# Side-chain replacements in a minibinder against ribonuclease P protein

The starting design is a 74-residue minibinder that lays its second and third helices against the protein component of ribonuclease P from Chloroflexota.

Target sequence: MERRIRLRRTSDVQRVYDEGRSWAHPLLVLVARPNGLDFSRVGVTASRSVGGAVARNRAKRLLREAARRLYPRFGAGWDVMLIARASILKAKEPQVEEALASLLRRAGLSKALFPLRGRGAGNEGKEE

Starting design: MTTRERLEQVMEEVLAYMARRTSSRRKVAHARRRMAAHLEHILPDVGEALTPQEAVEAFRDWAHIIMEVVLRSP

Predicted complex (target, then binder):
């Protein structure tokens, strides 16, 4: 995920937790607030229930990949935190992507509506 | 027990755990306010995107994150 779209400064992350609204899914929680920029920034973390360092790093990797794939669909102007829950460790990449897409729609952050049915889950687009 | 009451119980459990890790009443009160706000945000999802039990578990995960963030603050 590109450095400029990462939400990583402690004060920015804190502001999302303090002022943001949240939406929950069995695999993750999404928290978002307006940022006043012309692009969105995304941060990822793992809940304590995910476990030790190896498990938390895997959970964060799954979220970063889903965020990378779906970033073109994010509306502009949002600071977003994605929080992995323990159940994510048993999910496959397409399930994590679908969970994030669902949360983006519920939060009103999706830039465009398009069907998720028939997406290339499992046969990812290696080409551009 | 209503889902709201269950969420409030989780909040109090995490805050009690937090209170054993810090003597700062200010930090505990701050964390309480943030958890209570999140509780109000998650309730509309119950019965739609989440079962009551899923909401309780998701809230617990989030409450622990808020606790850690506040404990690390100045």
């Amino acid at each position: 995920m590109e450095r400029r779209i990462r939400l990583r400064r402690t004060s920015d992350v804190q502001r999302v937790y303090d002022e943001g609204r949240s939406w929950a899914h069995p695999l993750l929680v999404l928290v978002a607030r307006p940022n006043g920029l012309d692009f969105s920034r995304v941060g990822v973390t793992a809940s304590r229930s995910v476990g030790g360092a190896v498990a938390r790093n895997r959970a964060k990797r799954l979220l970063r990949e889903a965020a990378r794939r779906l970033y073109p669909r994010f509306g502009a102007g949002w600071d977003v935190m994605l929080i992995a829950r323990a159940s994510i460790l048993k999910a496959k990449e397409p399930q994590v992507e679908e969970a994030l897409a669902s949360l983006l729609r519920r939060a009103g952050l999706s830039k465009a509506l398009f069907p998720l049915r028939g997406r290339g889950a499992g046969n990812e687009g290696k080409e551009e | 027990m209503t889902t709201r009451e269950r969420l409030e119980q989780v909040m109090e459990e995490v805050l009690a755990y937090m209170a054993r890790r810090t003597s700062s009443r200010r930090k505990v009160a701050h964390a309480r306010r943030r958890m209570a706000a999140h509780l109000e945000h998650i309730l509309p999802d119950v019965g739609e995107a989440l079962t009551p039990q899923e909401a309780v578990e998701a809230f617990r995960d989030w409450a622990h994150i808020i606790m850690e963030v506040v404990l690390r603050s100045p």

Along binder helix 2, R34, H38, H41 and I42 rest on target D18, S22, R21 and A24, respectively, and D45 pairs with target R106. In the following loop, A49 meets target R106 and L50 covers target A24 to P26. On helix 3, A58 and D61 sit against target R85, while I65, I66 and V69 gather around target Y17.

All structures and binding effects described here come from computation, not experiment. Each mutant is compared with the incumbent, the best design so far, and every replacement is in the binder.

## 1. D45->Q

With D45->Q in helix 2, computed binding goes up. The aspartate forms a salt bridge with target R106. Glutamine trades this for a hydrogen bond, and its longer side chain also lies against target W23 and hydrogen-bonds to the backbone of target S22 and A24. Binder H41 gains a hydrogen bond to target S22 as well. An amide, which both donates and accepts, probably suits this exposed strand backbone. The mutant becomes the incumbent.

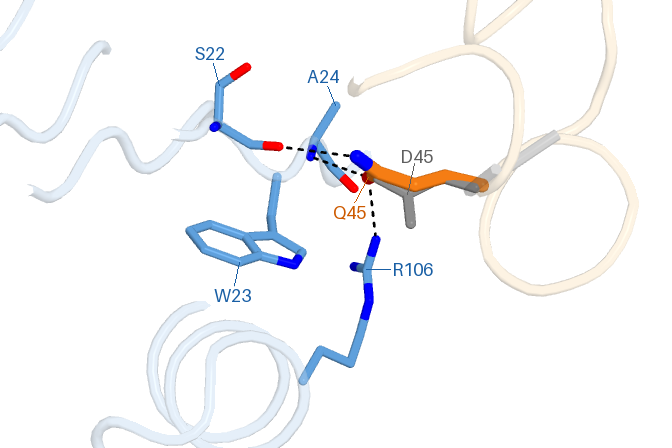
D45->Q with target S22, W23, A24 and R106, showing the old side chain in gray, the new one in orange and target residues in blue. Each close-up shows one of several predicted models, with close polar atoms joined by dashes; a bond that most other predictions lack is treated as absent in the text.

## 2. A58->Q

A58->Q in helix 3 comes out far behind in the prediction. Alanine fits against target R85, whereas the glutamine mutant cannot be placed reliably on the target. The site may have room for little more than a methyl group, and A58 stays.

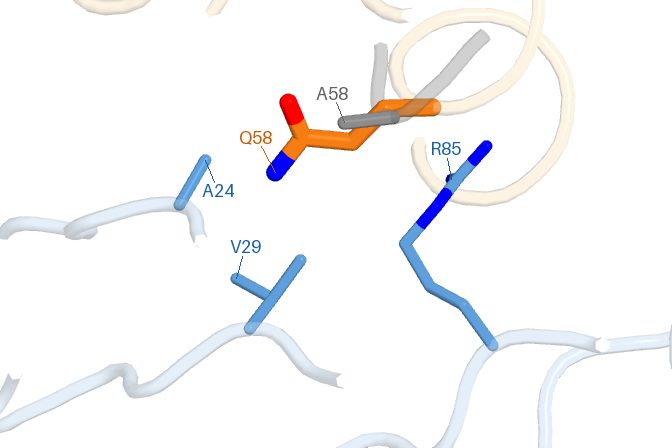
A58->Q with target A24, V29 and R85.

## 3. I66->L

The helix 3 replacement I66->L is expected to reduce affinity. Isoleucine packs against target Y17, which leucine only grazes. Binder H41 also loses its hydrogen bond to target S22, and binder I65 its contact with target S47. Because the side chains are isomers, the position of the branch probably matters more than size. I66 is retained.

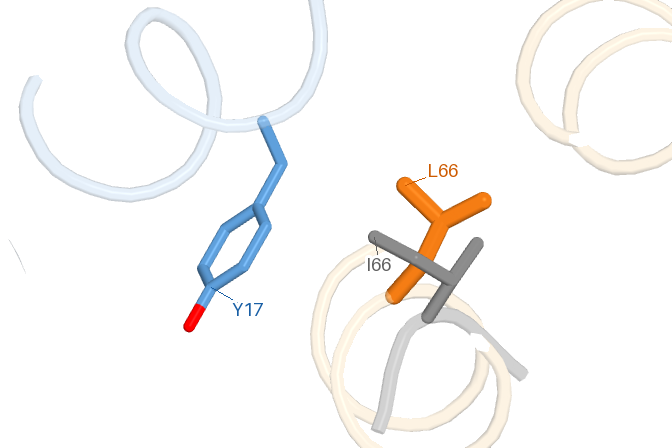
I66->L beside target Y17.

## 4. D61->P

Computed binding goes down sharply with D61->P in helix 3. The aspartate touches target S47, hydrogen-bonds to target S49 and forms a salt bridge with target R85. With proline, no dependable arrangement of the complex emerges. Losing these polar partners is a likely cause, and proline may also distort the helix. The incumbent stands.

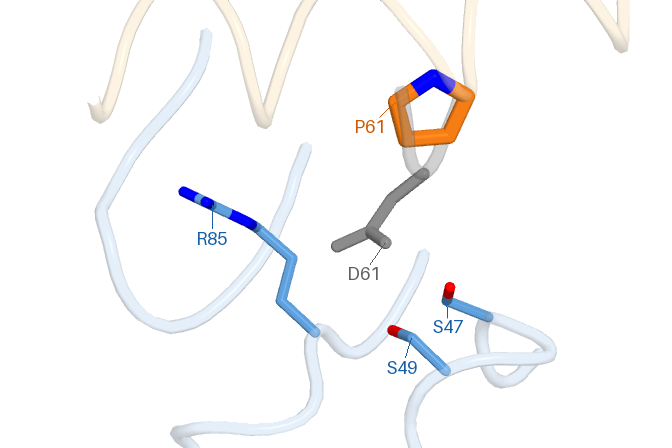
D61->P with target S47, S49 and R85.

## 5. I65->V

I65->V in helix 3 comes out ahead in the prediction. Isoleucine contacts target Y17, S47 and I83. Valine keeps the contacts with Y17 and I83 but no longer reaches S47, and binder L50 loses touch with target P26. These losses do not explain the gain, though a smaller branched side chain may fit more easily. V65 is carried forward with Q45.

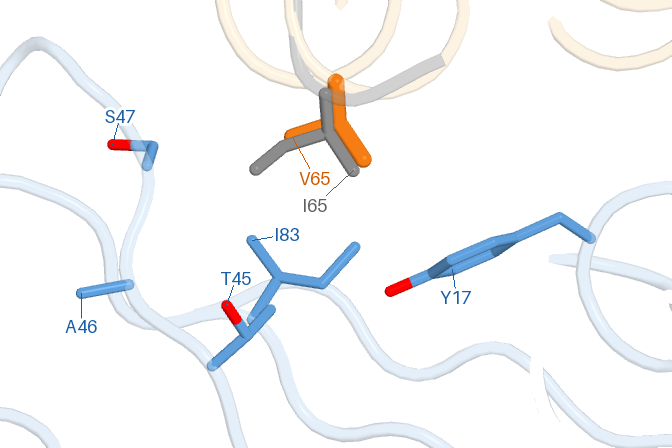
I65->V with target Y17, S47, I83 and nearby residues.

## 6. D61->L

D61->L is expected to hurt binding badly. Leucine resembles aspartate in shape but cannot reproduce its bonds to target S49 and R85, and the mutant finds no convincing position on the target. Since leucine suits helices, the missing carboxylate is the simplest explanation shared with the proline mutant. D61 remains.

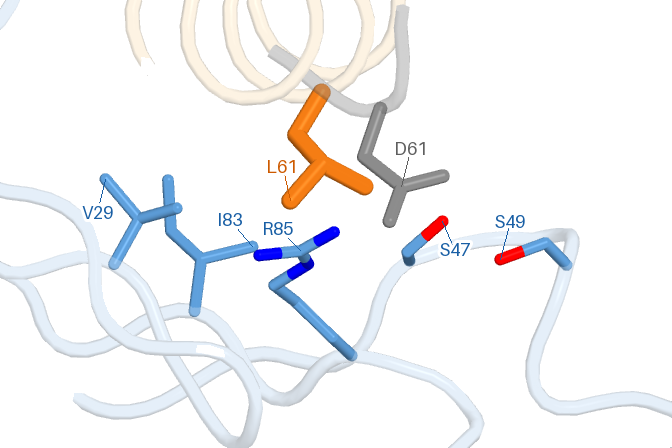
D61->L among target V29, S47, S49, I83 and R85.

## 7. H41->L

With H41->L in helix 2, computed binding goes down steeply. Leucine still lies against target R21 but cannot make the histidine's hydrogen bond to target S22. Binder H38 also stops packing against that serine. The result suggests that this spot beside the strand prefers a polar side chain, and H41 is kept.

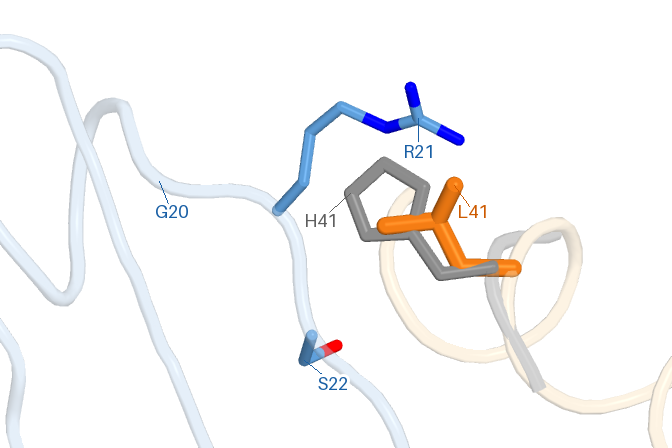
H41->L with target G20, R21 and S22.

## 8. M67->R

M67->R in helix 3 comes out behind in the prediction. Methionine only brushes target R48, while arginine brings a second positive charge close to it. Repulsion is the likely cost, even at a position that otherwise offers little contact. The replacement is dropped.

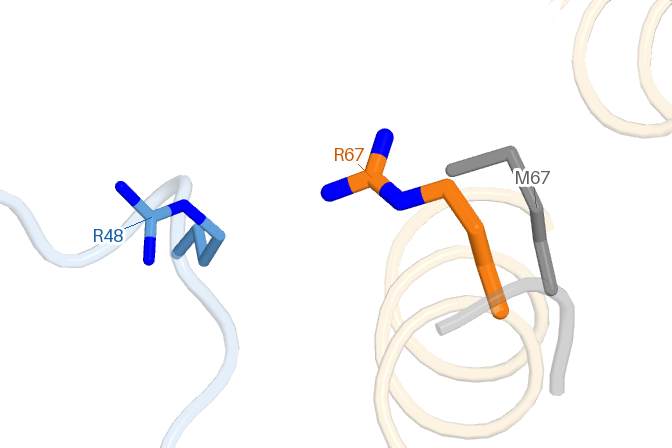
M67->R beside target R48.

## 9. R34->E

The charge reversal R34->E in helix 2 is expected to reduce affinity greatly. Arginine rests on target D18 and hydrogen-bonds to the backbone of target Y17 and D18. Glutamate loses these contacts and puts a negative charge near that aspartate, while binder L50 loses contact with target H25. Lost bonds and repulsion probably both contribute. R34 stays.

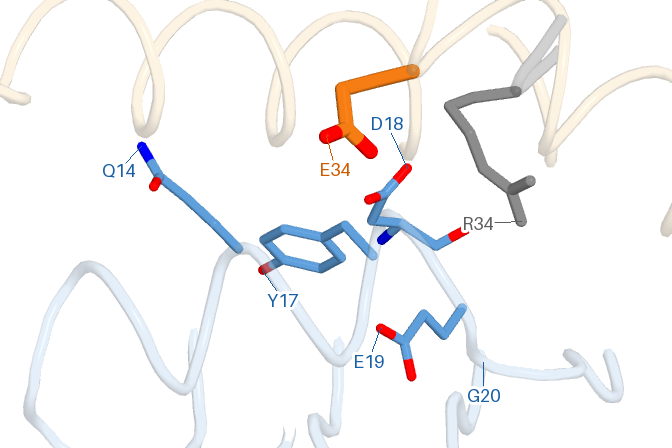
R34->E with target Q14, Y17, D18, E19 and G20.

## 10. Q45->L

Q45->L falls far behind the incumbent in the prediction. Glutamine bonds to target R106 and the backbone of target S22 and A24, but with leucine the binder's placement becomes uncertain. Aspartate and glutamine each find a polar partner here, so a side chain unable to do so probably leaves this end of helix 2 unanchored. Q45 is retained.

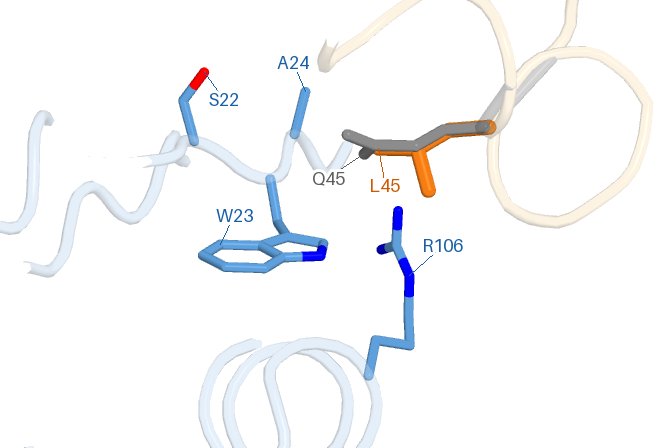
Q45->L, with the mutant laid onto the incumbent's pose, beside target S22, W23, A24 and R106.

## 11. A58->W

Computed binding goes far down with A58->W. The alanine's contact with target R85 gives way to a complex that cannot be modelled with confidence. Polar glutamine and aromatic tryptophan fare alike, which points to bulk as the problem. The incumbent keeps A58.

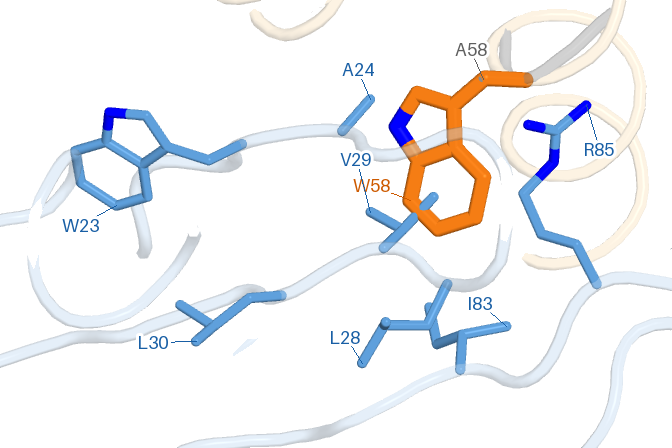
A58->W, with the mutant laid onto the incumbent's pose, among target residues including A24, V29, I83 and R85.

## 12. W62->L

W62->L in helix 3 is expected to enhance affinity greatly. Tryptophan leans on target I83, whereas leucine packs against target Y17, joining binder V65, I66 and V69. Target S22 gains packing from binder I42 and loses it from binder H38. The smaller hydrophobic side chain may let both helices settle better against the target. L62 joins Q45 and V65 in the incumbent.

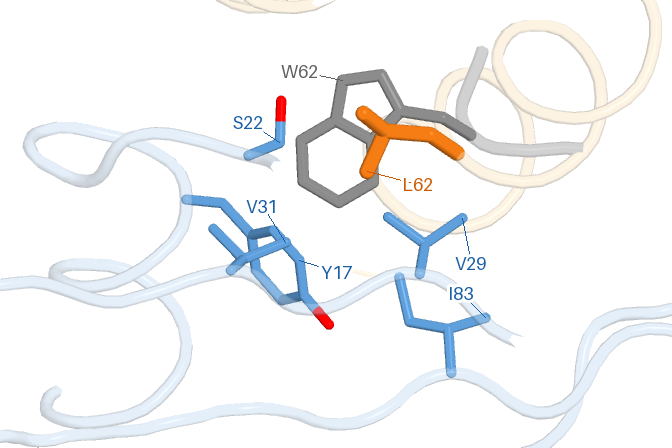
W62->L with target Y17, S22, V29, V31 and I83.

## 13. H30->D

H30->D in helix 2 leaves computed binding about the same. Histidine hydrogen-bonds to target D18, while aspartate makes no lasting contact. Binder R33 and R34 gain salt bridges to target D18, and R34 trades its bond to that residue's backbone for one to target Q14. The gains and losses appear to cancel, and H30 stays.

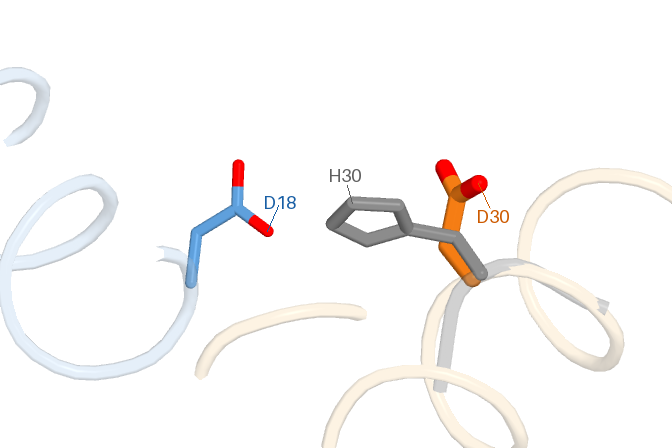
H30->D beside target D18.

## 14. H64->Q

H64->Q in helix 3 comes out roughly level in the prediction. Either side chain lies against target R48, so glutamine seems an adequate substitute. A new contact between binder E68 and the same arginine brings no evident benefit, and the incumbent is unchanged.

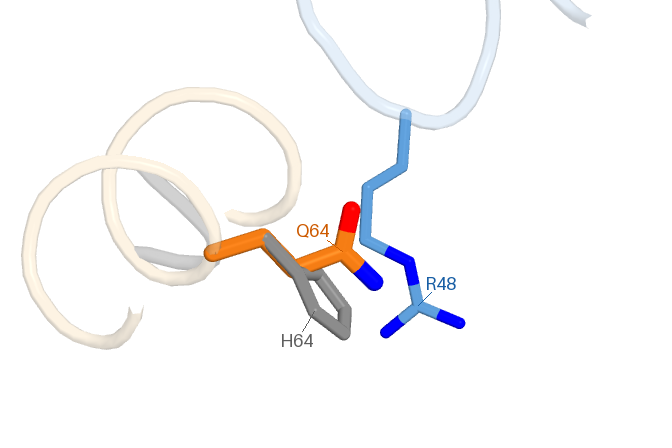
H64->Q beside target R48.

## 15. E54->K

The helix 3 charge reversal E54->K is expected to make little difference. Glutamate skims target P26 and R85, and lysine skims only the latter. Binder E57 gains a salt bridge to target R85. Position 54 is probably too peripheral for its charge to matter much, and E54 remains.

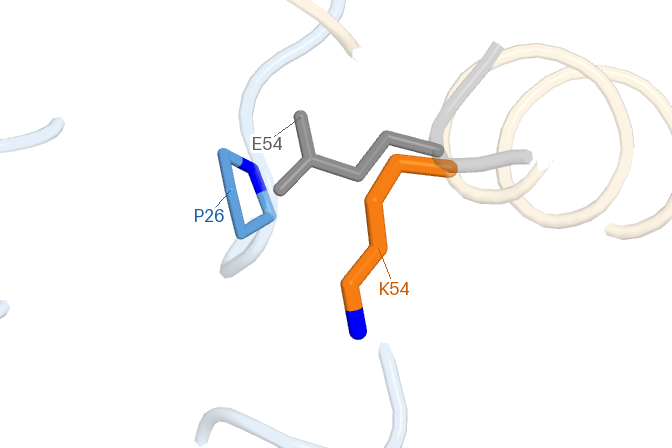
E54->K near target P26.

## 16. E68->L

With E68->L in helix 3, computed binding holds about steady. Glutamate has only a glancing contact with target R48, and leucine has no consistent partner, so there seems little to lose or gain. The replacement is not adopted.

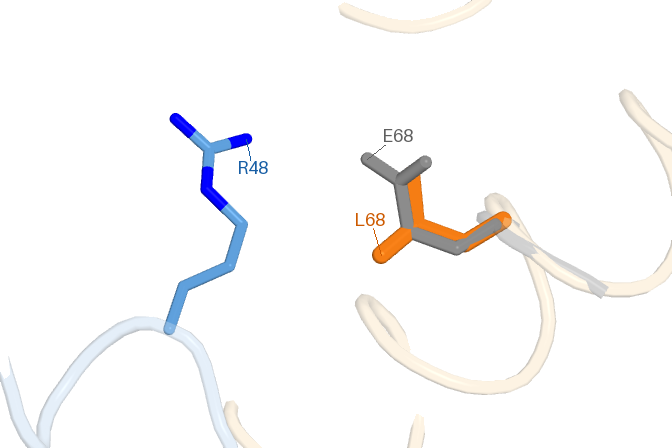
E68->L near target R48.

## The final design and what the target wants

The best design carries D45->Q/W62->L/I65->V. It comes out far ahead of the start in the prediction, and its interface is modelled with confidence.

Final design: MTTRERLEQVMEEVLAYMARRTSSRRKVAHARRRMAAHLEHILPQVGEALTPQEAVEAFRDLAHVIMEVVLRSP

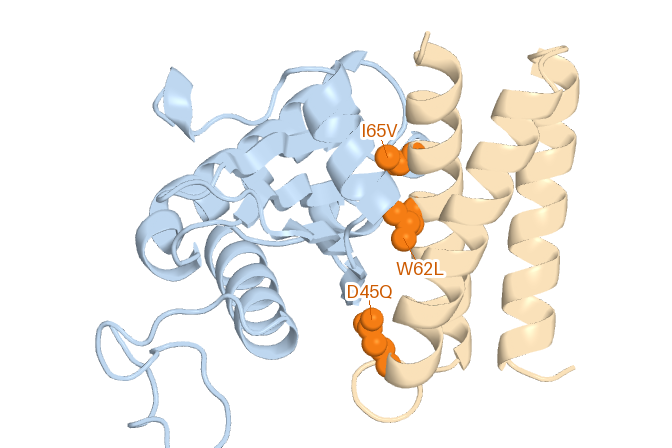
The final complex, with the target in pale blue, the binder in pale orange and the side chains that differ from the start as orange spheres.

Along the target strand from R21 to A24, the predictions favor side chains that can hydrogen-bond. Binder Q45 links the strand backbone to target R106, and binder H38 bonds to target S22. Histidine is also preferred to leucine at binder position 41, although in the final model it only packs against target R21. On either side, the predictions favor complementary charges, with binder R34 at target D18 and binder D61 at target R85, where it also bonds to target S47 and S49.

Around target Y17 and I83, they favor compact aliphatic side chains: leucine at binder position 62, valine at 65 and isoleucine at 66, with V69 completing the cluster. Binder positions 30, 54, 64 and 68 tolerate the replacements tried.

The predictions argue against enlarging binder A58, putting nonpolar residues at binder positions 41, 45 or 61, and placing like charges beside target D18 or R48.